# Nanobody design against a Rhodobacterales glycosyl transferase

The binder, a nanobody (VHH), covered a patch of a Rhodobacterales glycosyl transferase formed by two helices, the strand beside them and the adjoining loops. The surface combined arginines, small hydrophobic side chains and exposed backbone. All structures and effects came from computation, and none was measured experimentally.

Target sequence: MPKIAYILLCHEDPDAIIEQAQYLTQSGDYIAIHFDKRSSDSAYRKIRSALVGMPNAALCQKRVKCAWGGWSLVQATLNTLRTGLAAFPSAVFHA

Starting binder: QVQLQESGGGLVQPGGSLRLSCAASGTISSDHNLGWYRQAPGKERELVASIKGEVYTDYAESVEGRFTISRDNVKNTLYLQMNSLKPEDTAMYYCRDYTRDSWGQGTQVTVSS

The predicted pose of the binder on its target:
Amino acid sequence: MPKIAYILLCHEDPDAIIEQAQYLTQSGDYIAIHFDKRSSDSAYRKIRSALVGMPNAALCQKRVKCAWGGWSLVQATLNTLRTGLAAFPSAVFHA
Amino acid sequence: QVQLQESGGGLVQPGGSLRLSCAASGTISSDHNLGWYRQAPGKERELVASIKGEVYTDYAESVEGRFTISRDNVKNTLYLQMNSLKPEDTAMYYCRDYTRDSWGQGTQVTVSS
Repeated sequence: MPKIAYILLCHEDPDAIIEQAQYLTQSGDYIAIHFDKRSSDSAYRKIRSALVGMPNAALCQKRVKCAWGGWSLVQATLNTLRTGLAAFPSAVFHA
Repeated sequence: QVQLQESGGGLVQPGGSLRLSCAASGTISSDHNLGWYRQAPGKERELVASIKGEVYTDYAESVEGRFTISRDNVKNTLYLQMNSLKPEDTAMYYCRDYTRDSWGQGTQVTVSS
């Protein structure tokens, strides 16, 4: 079966993000996550700590301040895709 | 079960450098997630650095910019280059293979004040 790699752009609720990462990866699929640079550093660190132990999850370190109507969402998506390609070289990605 | 053996620890002065090695008894491939942990006396074991795939690395804030994790899949070895060492880096350092859920025995790093 092909493995699906999800790209998730997020800005709130670290507990929900962690639960979604657990849910989407338990079948063997992959996830790469971007957490908005304007969001809480404590929330970012919570997500980071949870994901380090998840083999199919990766957190984008090159965070972008996402603004509606700008190129920042494209940049966030590309940064996150680069993260997933680095962490999961055998995965097939859908953006 | 893969066995992991750390080496390269020792006594070093503040500002000095050490390179830790972790030799695996079995093959390490790009699908193996690996990491370094440390435990200071009286403290919980904490993540220092991790590597996923070939090049996805992450670091604890306390060591970012000073420590570098790397792997050599030909030699089946994980490395931790530790620069600008501080007394608070004094700890037992362990390597971990997340994929096989294996730990090494540890190597002591002591940074003298």

Residues are numbered sequentially along each chain, without an antibody numbering scheme. Every swap was in the binder, and each mutant was built on and compared with the incumbent, the best design up to that point.

Mutant 1. Asp31Asn altered a CDR1 residue that only grazed target Ser90. Predicted binding was essentially unchanged, and the starting design stayed. Asn31 hydrogen-bonded to Ser90, and binder Asn33 reached the backbone of target Val52, but these bonds brought no net benefit.

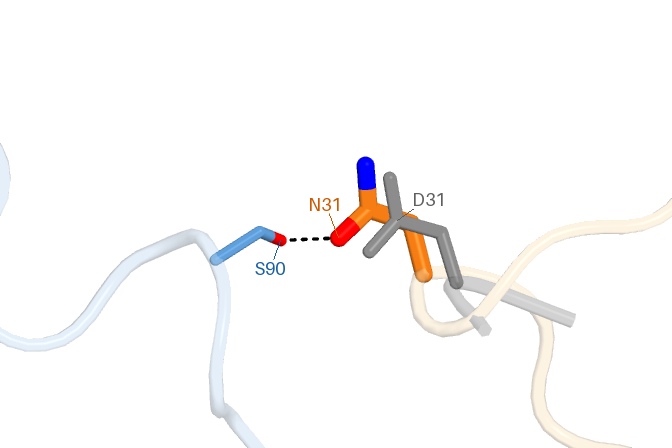
Asp31Asn beside target Ser90, with the old side chain gray, the new one orange and target residues blue. The close-ups each come from a single predicted structure, whose polar contacts are dashed; a bond that most other predictions lack is treated as absent in the text.

Mutant 2. Tyr56Lys replaced a CDR2 ring that lay against target Ala58, Leu59, Thr83, Ala86 and Ala87 and hydrogen-bonded to the Leu59 backbone. The mutant was predicted to bind more weakly and was dropped. It could not be placed reliably on the target. A flexible, charged chain was probably a poor fit for this largely nonpolar site.

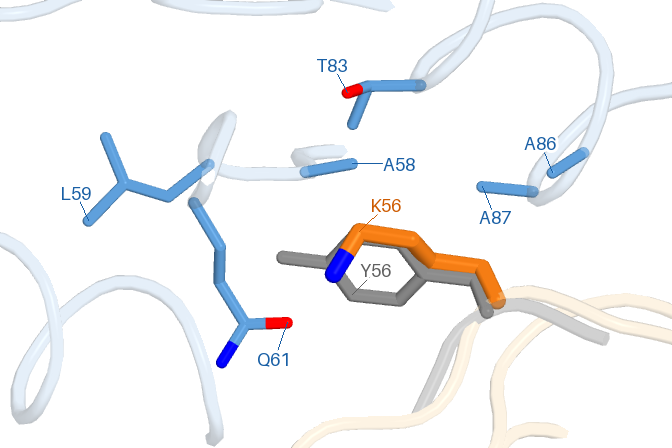
Tyr56Lys with target Ala58, Leu59, Thr83, Ala86 and Ala87.

Mutant 3. Ser50Pro, Lys52Gln and Tyr56Trp were combined in CDR2. Ser50 had brushed target Val52, Tyr56 had filled the site just described, and Lys52 had touched target Ala87 and hydrogen-bonded to the backbone of Leu51, Met54 and Ala57. Predicted binding was reduced, so the incumbent held. No trustworthy pose emerged. Losing the lysine's bonds, enlarging the ring or straining the loop with proline could each have been responsible.

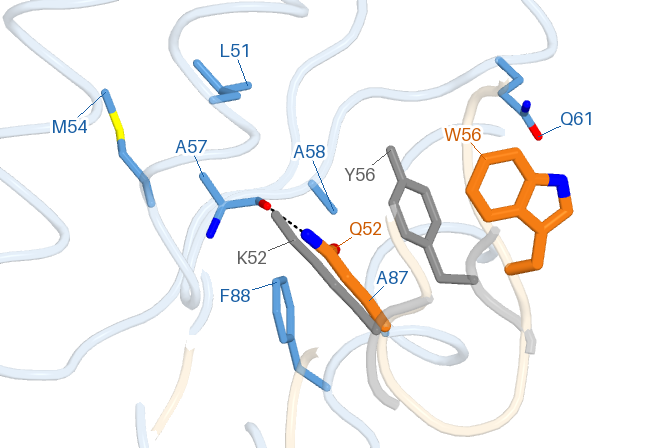
Lys52Gln and Tyr56Trp with target Leu51, Met54, Ala57, Ala58 and Ala87.

Mutant 4. Asp31Thr, Lys52Ala and Asp58Met changed the residue near target Ser90, the backbone-binding lysine, and a CDR2 aspartate salt-bridged to target Arg48. The modelled interaction got weaker, and the set was discarded. The binding mode was uncertain. Alanine and methionine could not reproduce the charged contacts they replaced, a likely but unisolated cause.

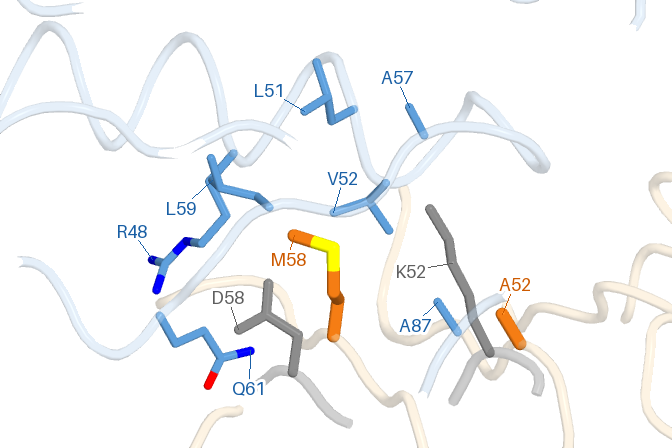
Lys52Ala and Asp58Met with target Arg48, Leu51, Ala57 and Ala87.

Mutant 5. Asn33His changed a CDR1 residue that rested on target Pro55 and hydrogen-bonded to its backbone. Predicted binding stayed about level, and the swap was not adopted. His33 kept the packing without the hydrogen bond, suggesting that the bond was worth little or that the ring compensated.

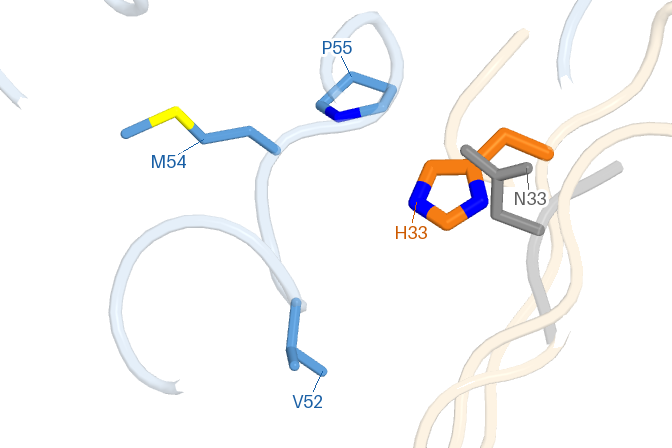
Asn33His with target Val52, Met54 and Pro55.

Mutant 6. Gly53Ile, Val55Ala and Asp58Tyr all fell in CDR2. Binder Gly53 had skimmed target Ala86, Ala87 and Pro89, Val55 had leaned on Ala86, and Asp58 had paired with Arg48. The combination was predicted to impair binding and was rejected. With no dependable pose, crowding at position 53 and loss of the salt bridge remained only possible explanations.

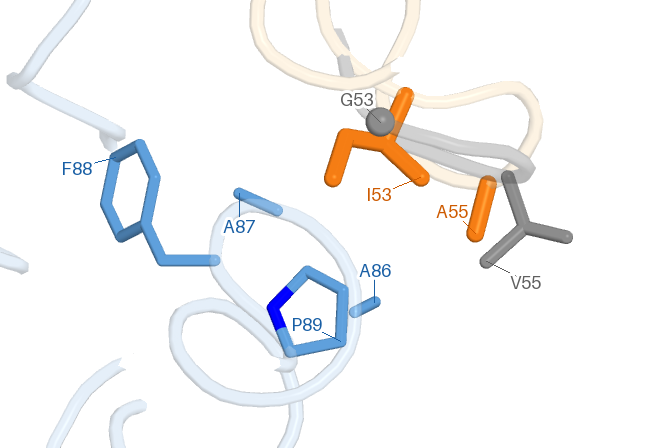
Gly53Ile and Val55Ala with target Ala86, Ala87, Phe88 and Pro89.

Mutant 7. Ser50Arg, Val55Ala and Asp58Glu altered the binder's contacts with target Val52, Ala86 and Arg48, respectively. Weaker binding was predicted, and the starting design remained. The complex could not be modelled with confidence. Position 58 had kept its charge, so side-chain size at these sites may have been the problem.

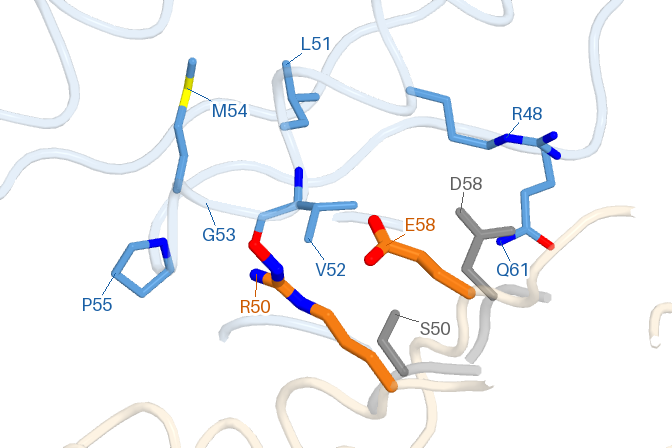
Ser50Arg and Asp58Glu with target Arg48, Leu51, Val52 and Gln61.

Mutant 8. Val55Thr put a hydroxyl in place of a methyl on the residue that leaned on target Ala86. The mutant was predicted to bind more tightly and became the incumbent. Thr55 made only slight contact with Ala86, so the contacts did not explain the gain. A polar group may have suited a partly exposed position.

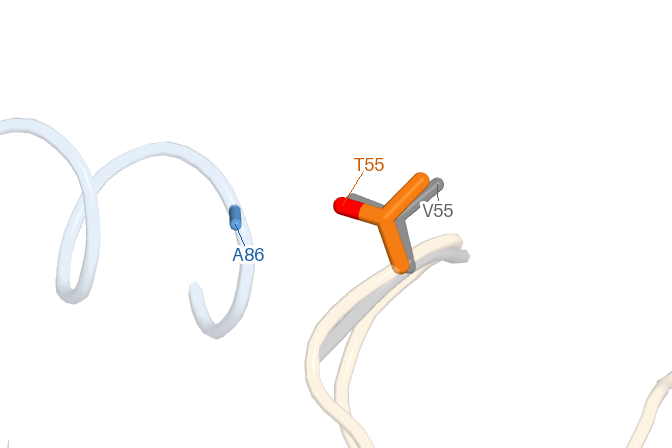
Val55Thr beside target Ala86.

Mutant 9. Asn33Arg, Tyr59Lys and Tyr98Trp spanned all three CDRs. Asn33 had contacted target Pro55, the backbone of Tyr59 had hydrogen-bonded to target Arg48, and Tyr98 had rested on target Gly53. Predicted binding was greatly improved, and all three swaps were carried forward. Arg33 lay against target Pro55 and Phe88 and hydrogen-bonded to Asn56, while Trp98 covered both Gly53 and Pro55. Binder Leu47, in the framework, also reached target Gly53, whereas Lys59 hardly touched the target. Fuller coverage around Pro55 probably helped, although the swaps' separate shares were unknown.

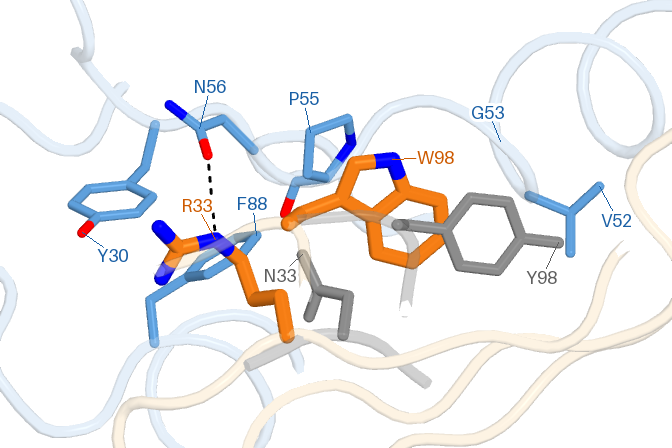
Asn33Arg and Tyr98Trp with target Gly53, Pro55, Asn56 and Phe88.

Mutant 10. Ile28Leu changed a CDR1 residue with no persistent target contact, and Ser50Ala removed a hydroxyl that by then hydrogen-bonded to the backbone of target Val52. The modelled interaction got weaker, and neither swap was kept. Ala50 only grazed Val52, and Leu28 made no steady contact. The binder shifted, with Arg33 trading its earlier contacts for the backbone of target Leu51, Val52 and Met54. The missing hydroxyl was the likelier cause, though it was not tested alone.

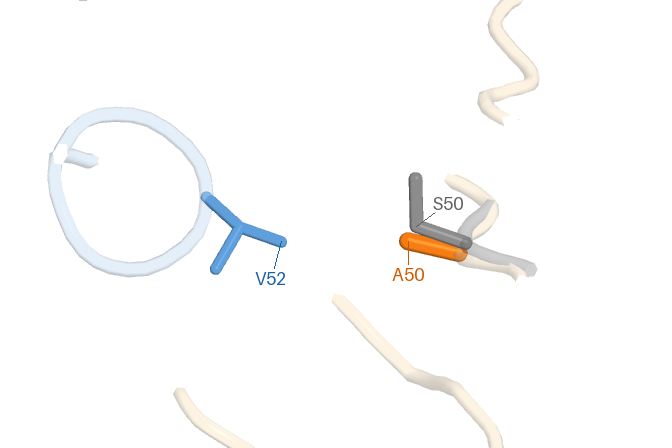
Ser50Ala beside target Val52, with the old binder superimposed on the new pose.

Mutant 11. Trp98Phe shrank the CDR3 ring that covered target Gly53 and Pro55. The swap was predicted to impair binding severely, so Trp98 stayed. The pose moved, Phe98 settled on target Val52, and binder Arg33 lost Pro55, Asn56 and Phe88. Tryptophan's broad face apparently spanned a stretch that smaller rings could not, helping to hold the binder in place.

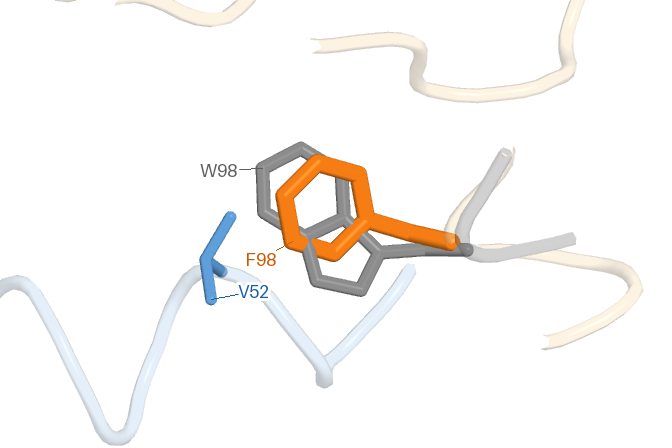
Trp98Phe beside target Val52, with the old binder superimposed on the new pose.

Mutant 12. Asp31Gly removed a side chain that hydrogen-bonded to target Ser90 in this incumbent. Predicted binding was reduced, and the aspartate was retained. Gly31 had no lasting contact and binder Arg33 left target Phe88, although binder Tyr56 gained packing on Ala86. The polar side chain probably tethered CDR1 to this target loop.

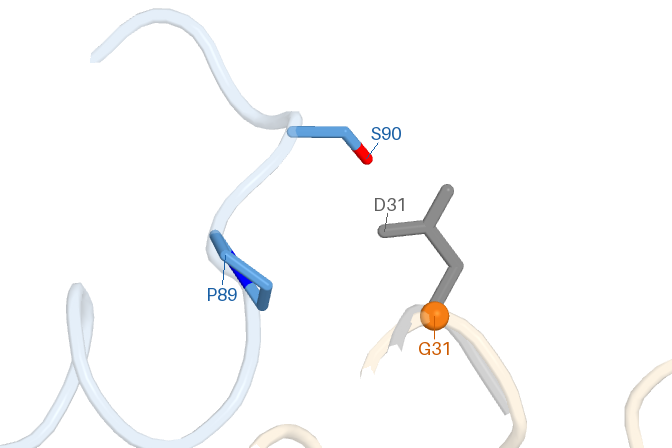
Asp31Gly with target Pro89 and Ser90.

Mutant 13. Thr55Val restored the original residue where threonine lightly touched target Ala86. The mutant was predicted to bind more weakly, and Thr55 stayed. Valine packed on Ala86 again, so in both backgrounds the residue with more contact fared worse, perhaps because the site favored polarity.

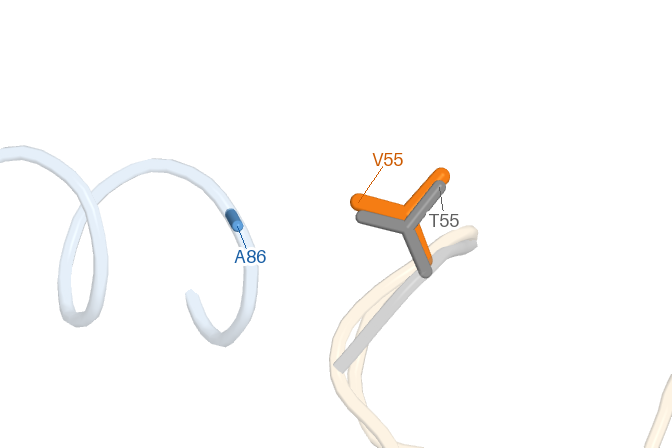
Thr55Val beside target Ala86.

Mutant 14. Asp58Glu lengthened the acid that lay against target Arg48 and Val52 and formed a salt bridge with Arg48. The modelled interaction got much weaker, and the swap was rejected. Glu58 still touched Val52 but gave up the salt bridge and hydrogen-bonded to target Gln61. Binder Arg33, Leu47 and Ser50 also lost contacts. The extra methylene seemingly carried the charge out of position.

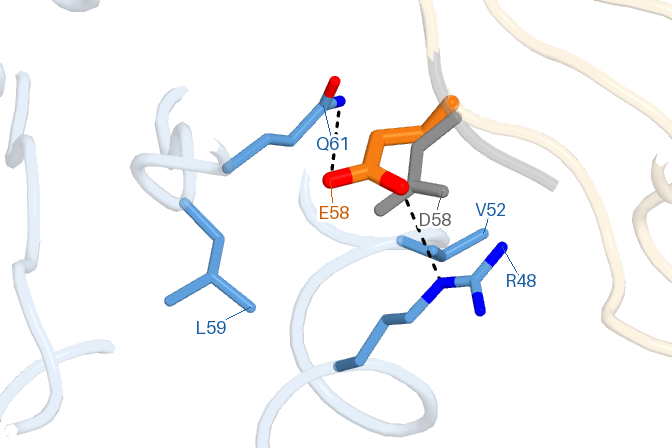
Asp58Glu with target Arg48, Val52, Leu59 and Gln61.

Mutant 15. Ser50Arg, this time alone, replaced the serine bonded to the backbone of target Val52. Predicted binding fell sharply, leaving the incumbent in place. No reliable pose was found. Arginine was probably too large for the space against the target helix, which may also have contributed in mutant 7.

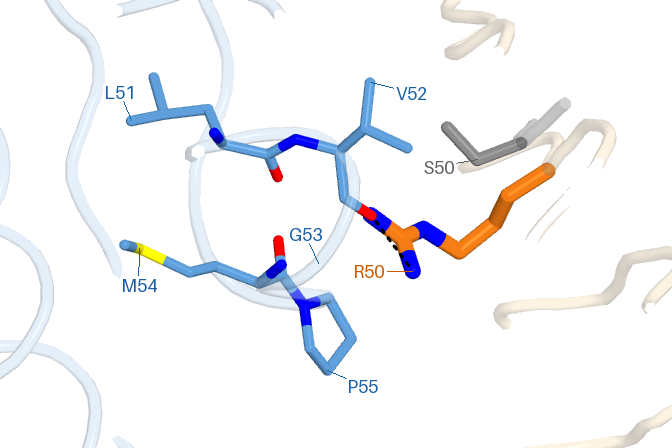
Ser50Arg with target Leu51, Val52, Gly53, Met54 and Pro55.

Mutant 16. Ser30Arg and Asp31Gly changed CDR1 neighbors that had brushed target Pro89 and hydrogen-bonded to Ser90, respectively. The pair was predicted to bind far more weakly and was dropped. Arg30 packed on Pro89, which Gly31 merely grazed, and binder Tyr56 gained contact with target Ala86. The new packing evidently did not replace the Ser90 bond, but the contacts left unclear why the loss exceeded that of Asp31Gly alone.

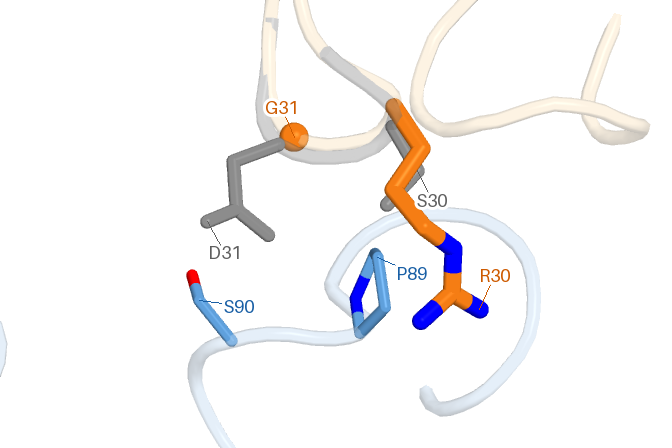
Ser30Arg and Asp31Gly with target Pro89 and Ser90.

Mutant 17. Ser30Arg was paired with Glu54Leu in CDR2. The old residues had only skimmed target Pro89 and Ala86, respectively. Predicted binding was improved, and this mutant became the incumbent. Arg30 again lay on Pro89 and binder Tyr56 gained packing on Ala86, while Leu54 remained marginal. Arg30 may have helped with Asp31 intact, or the gain may have come from replacing the glutamate, since neither swap was made alone.

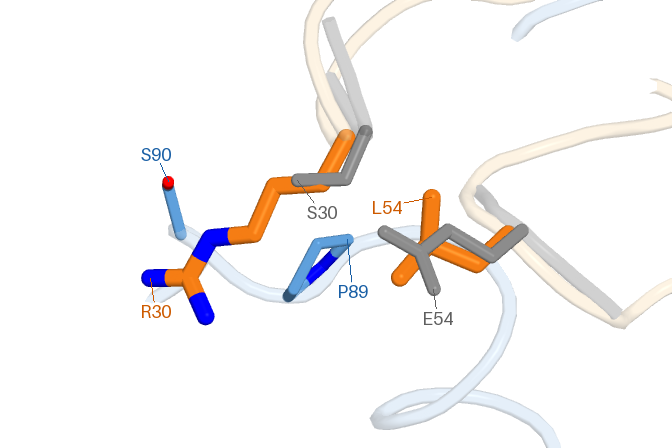
Ser30Arg and Glu54Leu with target Pro89 and Ser90.

Mutant 18. Lys59Gln neutralized a CDR2 residue in slight contact with target Arg48 and Val52. Predicted binding was about the same, so Lys59 stayed. Gln59 was equally peripheral, suggesting that the charge there mattered little.

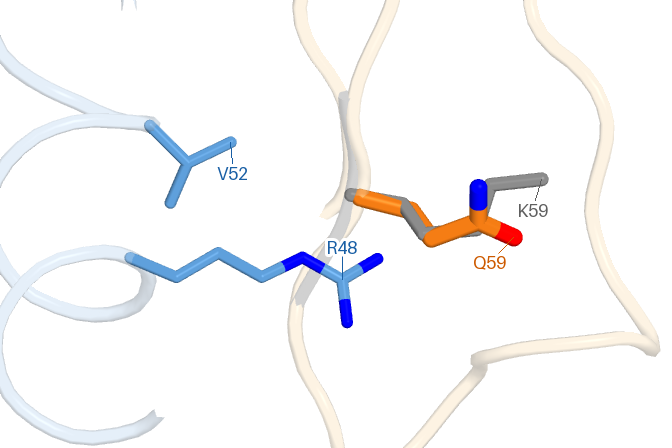
Lys59Gln with target Arg48 and Val52.

Mutant 19. Asp31Met and Lys52Tyr replaced the aspartate bonded to target Ser90 and the lysine that bonded to the backbone of target Leu51, Met54 and Ala57 while touching Pro55 and Ala87. The swaps were predicted to impair binding greatly and were not kept. Met31 made no steady contact, while Tyr52 bonded to the Pro55 backbone and lay against Pro55, Ala87 and Phe88. The pose shifted, and binder Arg30 and Arg33 lost target Pro89 and Pro55, respectively. Aromatic packing apparently could not make up for losing both polar anchors.

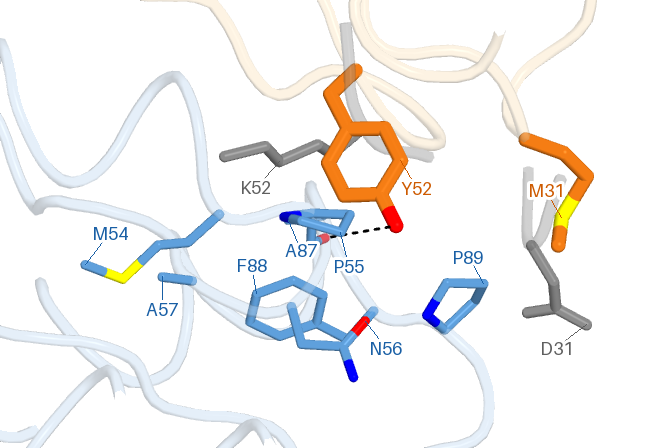
Asp31Met and Lys52Tyr with target Met54, Pro55, Ala57, Ala87 and Phe88.

The best design overall was mutant 17, carrying Ser30Arg, Asn33Arg, Glu54Leu, Val55Thr, Tyr59Lys and Tyr98Trp. Its interface was modelled with confidence, and it was predicted to bind far more tightly than the starting design.

Final binder: QVQLQESGGGLVQPGGSLRLSCAASGTISRDHRLGWYRQAPGKERELVASIKGLTYTDKAESVEGRFTISRDNVKNTLYLQMNSLKPEDTAMYYCRDWTRDSWGQGTQVTVSS

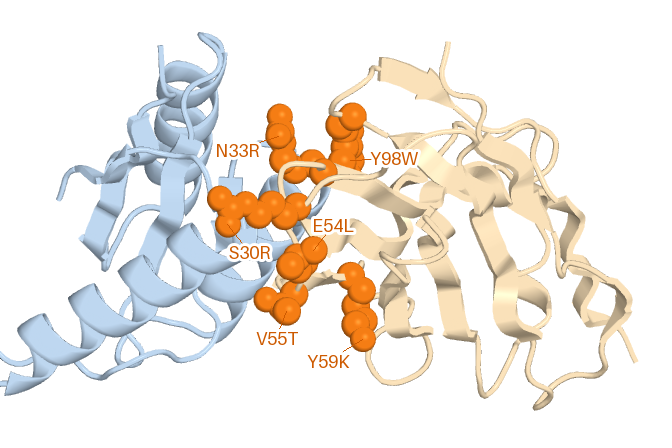
The final complex, with the target pale blue, the binder pale orange and the side chains that differ from the start as orange spheres.

The predictions favored a CDR2 fitted closely to the target: a small hydroxyl at binder position 50 for the Val52 backbone, lysine at 52 for the backbone of Leu51, Met54 and Ala57, tyrosine at 56 between strand and helix, and the short acid aspartate at 58 for Arg48. The case for Lys52 rested on combined swaps. In the final model, binder framework residues Glu61 and Glu64 added salt bridges to target Arg45 and Arg48.

Around this core, the models preferred tryptophan at binder position 98 over target Gly53 and Pro55, a hydrogen-bonding side chain at 31 for Ser90, and threonine over valine at 55. Arg30, Arg33 and Leu54 belonged to favorable combinations, and position 59 accepted lysine or glutamine. The changes to avoid, by these predictions, were bulk at 50, lysine at 56, a longer or uncharged residue at 58, a smaller ring at 98, and loss of the polar groups at 31 and 52.